# Editing a minibinder against UPF0147 protein GXO28_07170

The target, from Methanopyri: MTDYSQIFEQCRQLLDERIIQDDQIPRNVRRAAKKAIEILEDEGQSPGVRASTAISTLEEVVNDQNTPEYARPVLLQVIAALEQVRDEV

The starting binder: SAEERDLEREIRETITRIIAYTIMLIGVKEQAERRARENAANAGQAGGAEMARRRSQAQNSAEMIEAITIRLINLTQRLIRLIQRLAEVRAQ

All structures and outcomes here are computer predictions, with nothing measured in a lab.

## The charged contacts and their neighbours

Suppose someone swapped in Arg17Asn/Arg78Gln. Would that be an upgrade for binding? No, a predicted downgrade from the parent (the best design so far). The binder's Arg17, on helix 1, forms a salt bridge with the target's Glu59, and its Arg78, on helix 2, forms one with Asp87. The mutant has no reliable placement, perhaps because neutral amides cannot replace those charges.

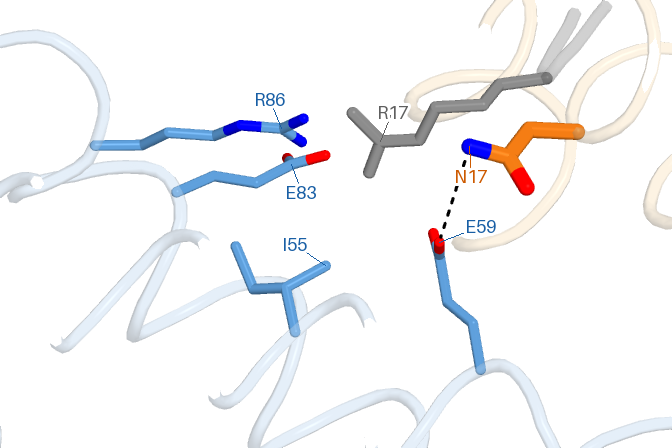
Arg17Asn near the target's Ile55, Glu59, Glu83 and Arg86, with the old side chain gray, the new one orange and target residues blue. Here and below, any dashes link polar atoms that lie close in one sampled model; the discussion ignores those that don't recur across predictions.

Does Asn60Tyr make this binder a better binder? No, a worse one is predicted. The binder's Asn60, on helix 2, only grazes the target's Tyr70 and Pro73. A bulky ring may not fit there, but the mutant's position is too uncertain to tell.

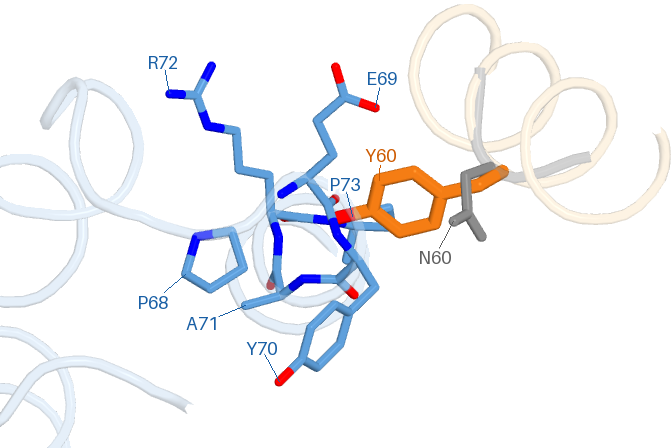
Asn60Tyr, laid onto the parent's pose, beside the target's Glu69, Tyr70, Arg72 and Pro73.

## Helix 1 and the surface around the target's Glu59

Will the target be bound less tightly after Arg17Phe/Arg78Leu? Yes, less tightly, by prediction. Both arginines lie near the target's Arg86, so removing them could ease repulsion. But hydrophobic replacements also forfeit the bridges to its Glu59 and Asp87, and no clear complex emerges.

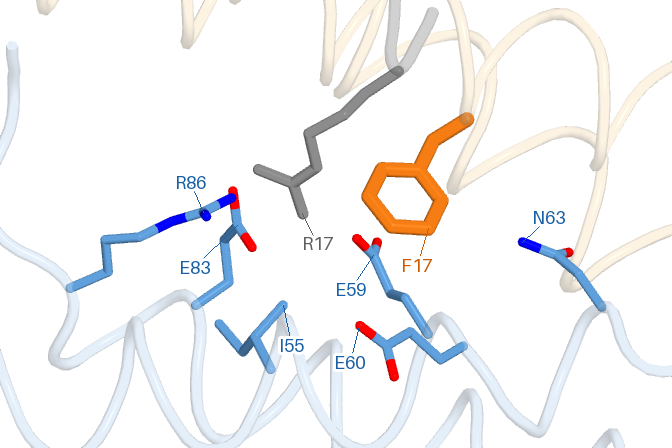
Arg17Phe near the target's Ile55, Glu59, Glu83 and Arg86.

Would swapping in Arg17Met/Arg71Ala be an upgrade? No, it is modelled as a downgrade. The binder's Arg71, on helix 2, pairs with the target's Glu59 and Glu83 and rests against Ile79 and Ala80. The mutant, which docks without certainty, lacks both charges facing Glu59 and most of the bulk at position 71. Either loss could matter.

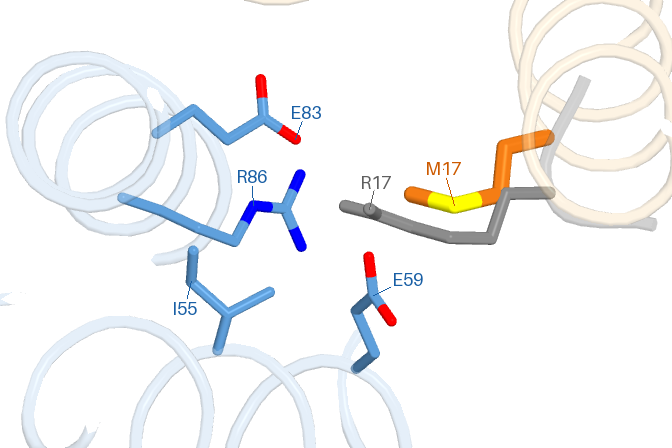
Arg17Met near the target's Ile55, Glu59, Glu83 and Arg86.

Does Arg17Lys/Met64Ile make a better binder? No, the prediction is a worse one, with no dependable pose. Lysine keeps the charge but may not reach the target's Glu59 as arginine does. Branched isoleucine may also fit poorly where the binder's Met64, on helix 2, lies against the target's Arg72, Pro73 and Leu76.

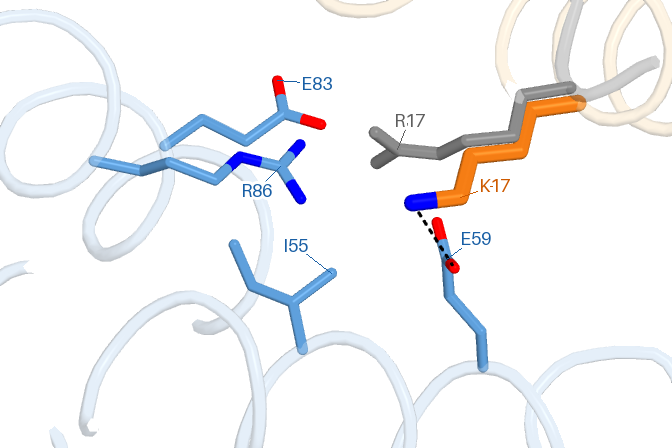
Arg17Lys near the target's Ile55, Glu59, Glu83 and Arg86.

Will the target be held less tightly after Arg17Trp? Yes, that is the expectation. This edit alone leaves the binder without a convincing placement. A large neutral ring cannot form a salt bridge with the target's Glu59, and together with the earlier mutants this suggests that the site favors arginine specifically.

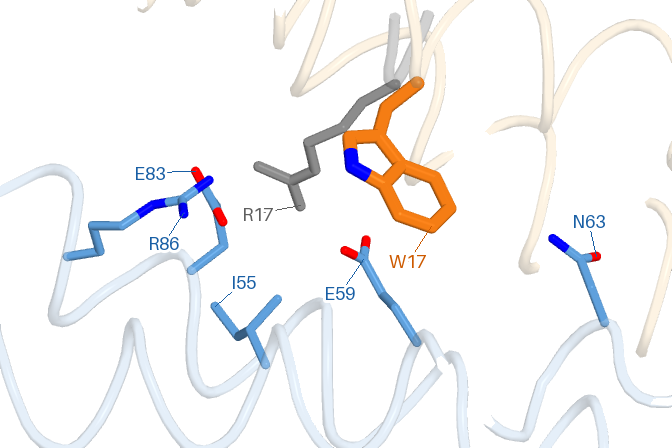
Arg17Trp near the target's Glu59, Asn63, Glu83 and Arg86.

Suppose the edits were Tyr21Phe/Arg78Asn. Would binding get an upgrade? No, a computed downgrade. The binder's Tyr21, on helix 1, hydrogen-bonds to the target's Glu59 and leans on Leu76. Phenylalanine lacks the hydroxyl, while Asn78 lacks the charge that paired with the target's Asp87. The pose is unresolved, and the two effects cannot be separated.

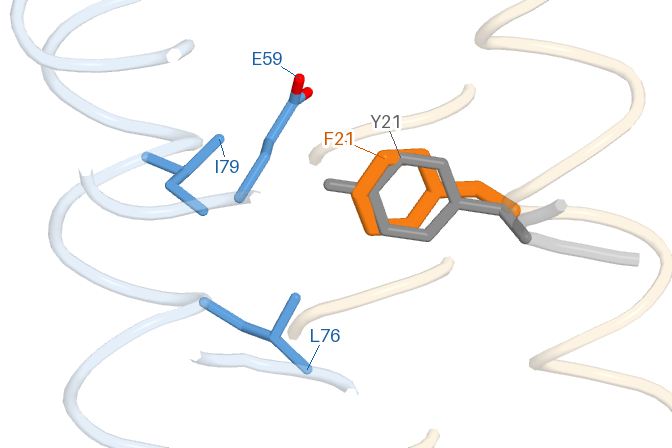
Tyr21Phe beside the target's Glu59, Leu76 and Ile79.

Does Met24Ser/Glu63Gln improve the binder? No, it is predicted to be worse, and its docking is unclear. The binder's Met24, on helix 1, just brushes the target's Val62 and Asn63, and its Glu63, on helix 2, brushes Pro73. Such faint contacts do not explain the result.

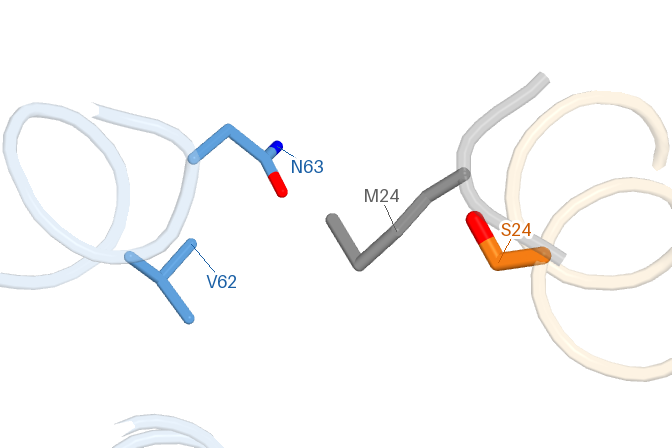
Met24Ser beside the target's Val62 and Asn63.

## Along the target's Leu76 to Gln84

Will the target be bound less tightly after Asn74Leu? No, far more tightly, the prediction says. The binder's Asn74, on helix 2, has no lasting contact, whereas leucine settles against the target's Ala80 and Glu83. It probably covers Ala80's methyl group and the nonpolar stem of Glu83, and leucine also suits a helix better. The binder's Arg17 now nestles against the target's Glu59 as well. This mutant becomes the parent.

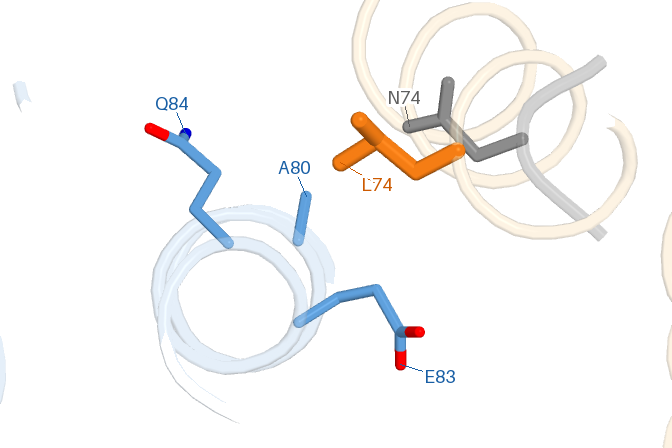
Asn74Leu beside the target's Ala80, Glu83 and Gln84.

Would bringing in Tyr21Lys/Met24Gln be an upgrade? No, a large predicted downgrade, leaving no trustworthy pose. Lysine could in principle pair with the target's Glu59, but it gives up tyrosine's ring against Leu76. Glutamine puts a polar group where the binder's Met24 skims the target's Asn63 and Leu76. Losing nonpolar cover is a plausible cause.

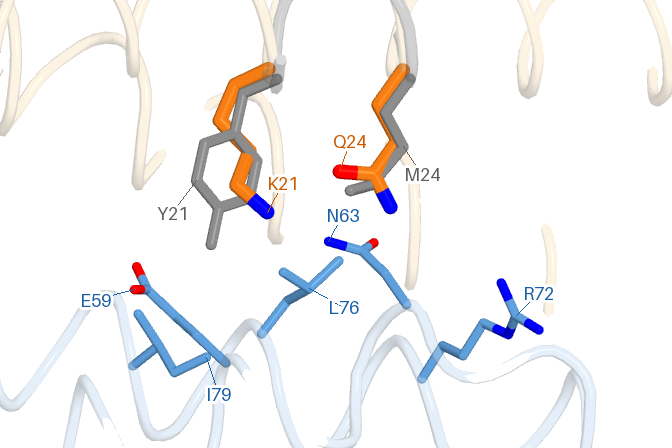
Tyr21Lys/Met24Gln near the target's Glu59, Asn63, Arg72, Leu76 and Ile79.

Does Leu75Ile make a better binder? No, it is computed to be about the same. The binder's Leu75, on helix 2, has no consistent contact, and isoleucine only grazes the target's Glu83. Side-chain shape seems to matter little here, and the parent stays.

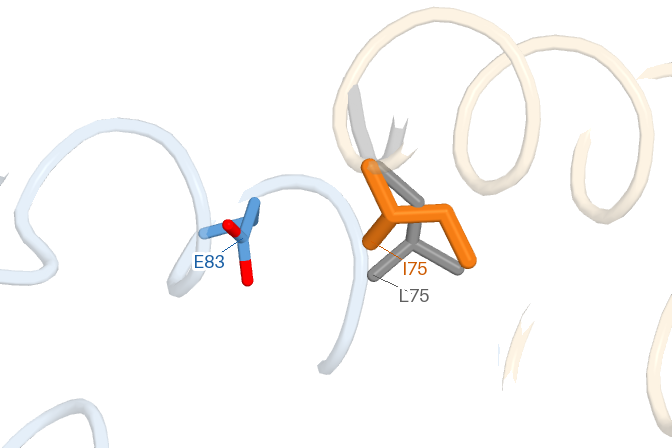
Leu75Ile beside the target's Glu83.

## Position 71 and the surrounding contacts

Will the target be held less tightly after Met64Leu/Arg71Phe? No, it is predicted to be held far more tightly. The binder's Leu64 keeps methionine's contacts with the target's Arg72 and Pro73 and trades Leu76 for Glu69. Phe71 gives up the bridges to the target's Glu59 and Glu83, sheds a like-charge encounter with Arg86, and spreads over Leu76, Ile79 and Ala80.

Elsewhere, the binder's Arg17 picks up the bridge to the target's Glu83 but loses its packing against Glu59. Binder residues Tyr21 and Met24 gain packing on the target's Glu59 and Asn63 respectively, while Asn60 lets go of its Glu69. A hydrophobic side chain on a hydrophobic patch may explain the gain, though neither edit is tried alone. Both are carried forward.

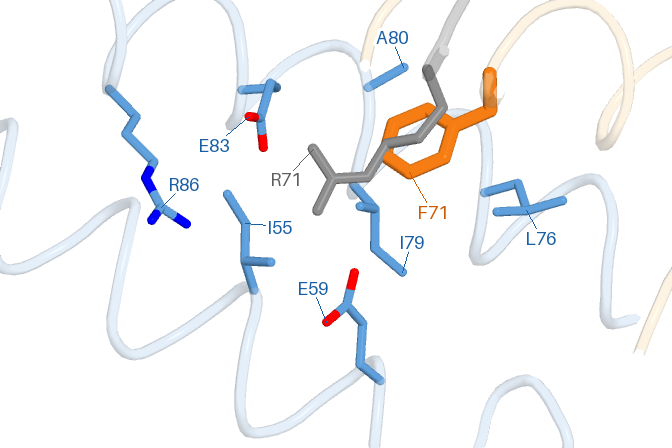
Arg71Phe among the target's Glu59, Leu76, Ile79, Ala80 and Glu83.

Suppose Leu75Ile were made in this parent. Would that be an upgrade? No, more of a wash in the prediction. This time leucine brushes the target's Glu83 and isoleucine makes no regular contact, again suggesting a peripheral position. Leucine stays.

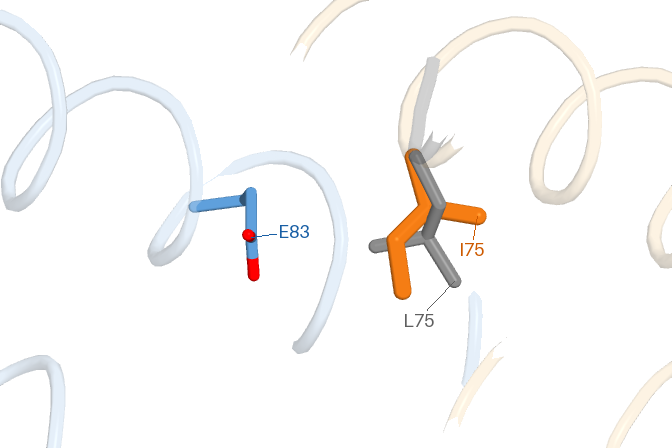
Leu75Ile next to the target's Glu83.

Does Tyr21Glu/Phe71Lys make the binder better? No, it is modelled as far worse, with no credible docking. The binder's Tyr21 hydrogen-bonds to the target's Glu59 and lies against Glu59, Val62 and Leu76, so glutamate there would face a like charge. Lysine replaces the ring covering the target's Leu76, Ile79 and Ala80. Either change could be responsible.

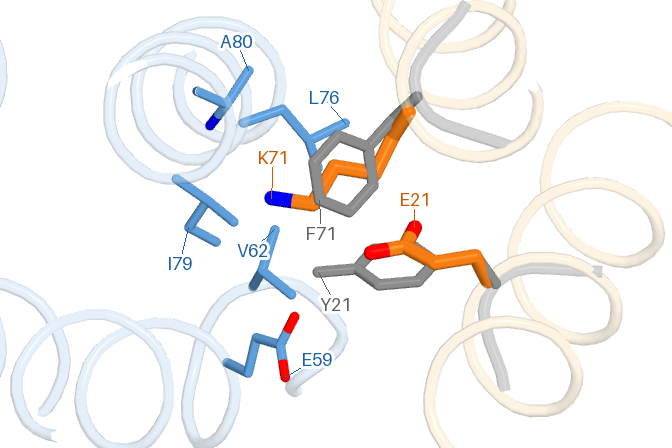
Tyr21Glu/Phe71Lys, laid onto the parent's pose, near the target's Glu59, Val62, Leu76, Ile79 and Ala80.

Will the target be bound less tightly after Glu13Arg/Phe71Ile? No, tighter binding is expected. On the binder's helix 1, Glu13 has no stable contact, while Arg13 hydrogen-bonds to the target's Ser56, despite lying near Arg86. Ile71 covers the same three target residues as phenylalanine, so that patch apparently needs no aromatic ring.

The binder's Glu10 gains a salt bridge to the target's Arg86, and its Asn60 regains a hydrogen bond to the Glu69 backbone while leaving Tyr70. The binder's Met24 shifts from the target's Asn63 to Leu76, which Tyr21 releases. The credit cannot be divided, and both edits are kept.

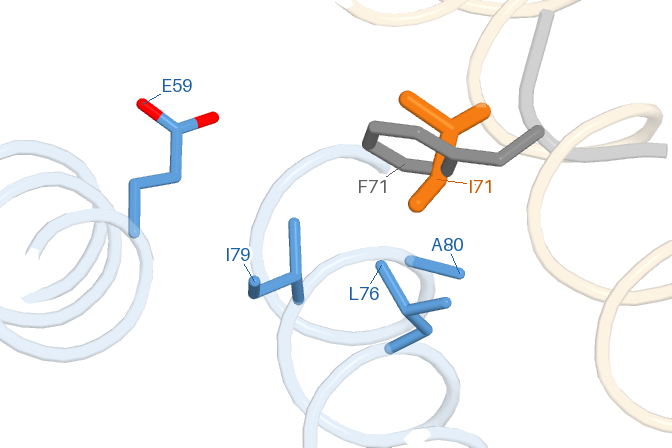
Phe71Ile beside the target's Glu59, Leu76, Ile79 and Ala80.

Would swapping in Ile70Leu be an upgrade? No, a predicted wash. The binder's Ile70, on helix 2, skims the target's Ala80, and leucine sits more fully against it. The added contact brings no evident benefit, so the parent stays.

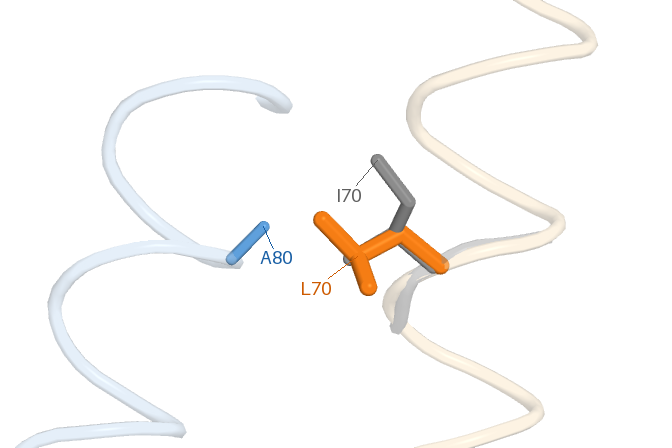
Ile70Leu beside the target's Ala80.

## The whole interface

The best design carries Glu13Arg/Met64Leu/Arg71Ile/Asn74Leu. It has a confidently modelled interface and is predicted to bind far better than the starting binder.

Its sequence: SAEERDLEREIRRTITRIIAYTIMLIGVKEQAERRARENAANAGQAGGAEMARRRSQAQNSAELIEAITIILILLTQRLIRLIQRLAEVRAQ

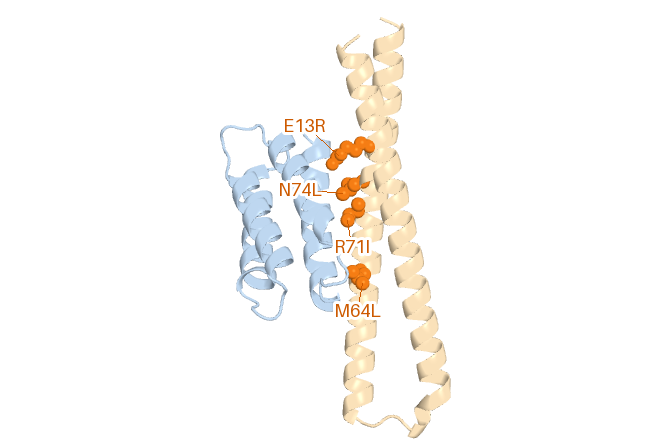
The final complex, with the target pale blue, the binder pale orange and side chains that differ from the start as orange spheres.

What does this target want from a binder? The predictions favor a hydrophobic strip on helix 2. That means a sizeable nonpolar residue at binder position 71, over the target's Leu76, Ile79 and Ala80, and leucine at 74, against Glu83 and Gln84, which gives the clearest gain from a single edit. The binder's Leu64 extends the strip to the target's Arg72 and Pro73, while its positions 70 and 75 accept leucine or isoleucine.

Around that strip, the predictions favor keeping the binder's polar partners: Arg17 for the target's Glu59 and Glu83, Tyr21 for Glu59, and Asn60 for the Glu69 backbone. The binder's Arg78 and Arg81 pair with the target's Asp87, and its Arg13 and Glu10 meet Ser56 and Arg86 respectively, though none of these four is tested alone.

The predictions argue most directly against tryptophan at binder position 17 and tyrosine at 60. From paired edits only, they also discourage other replacements of Arg17, Tyr21, Met24 or Arg78, and alanine or lysine at 71.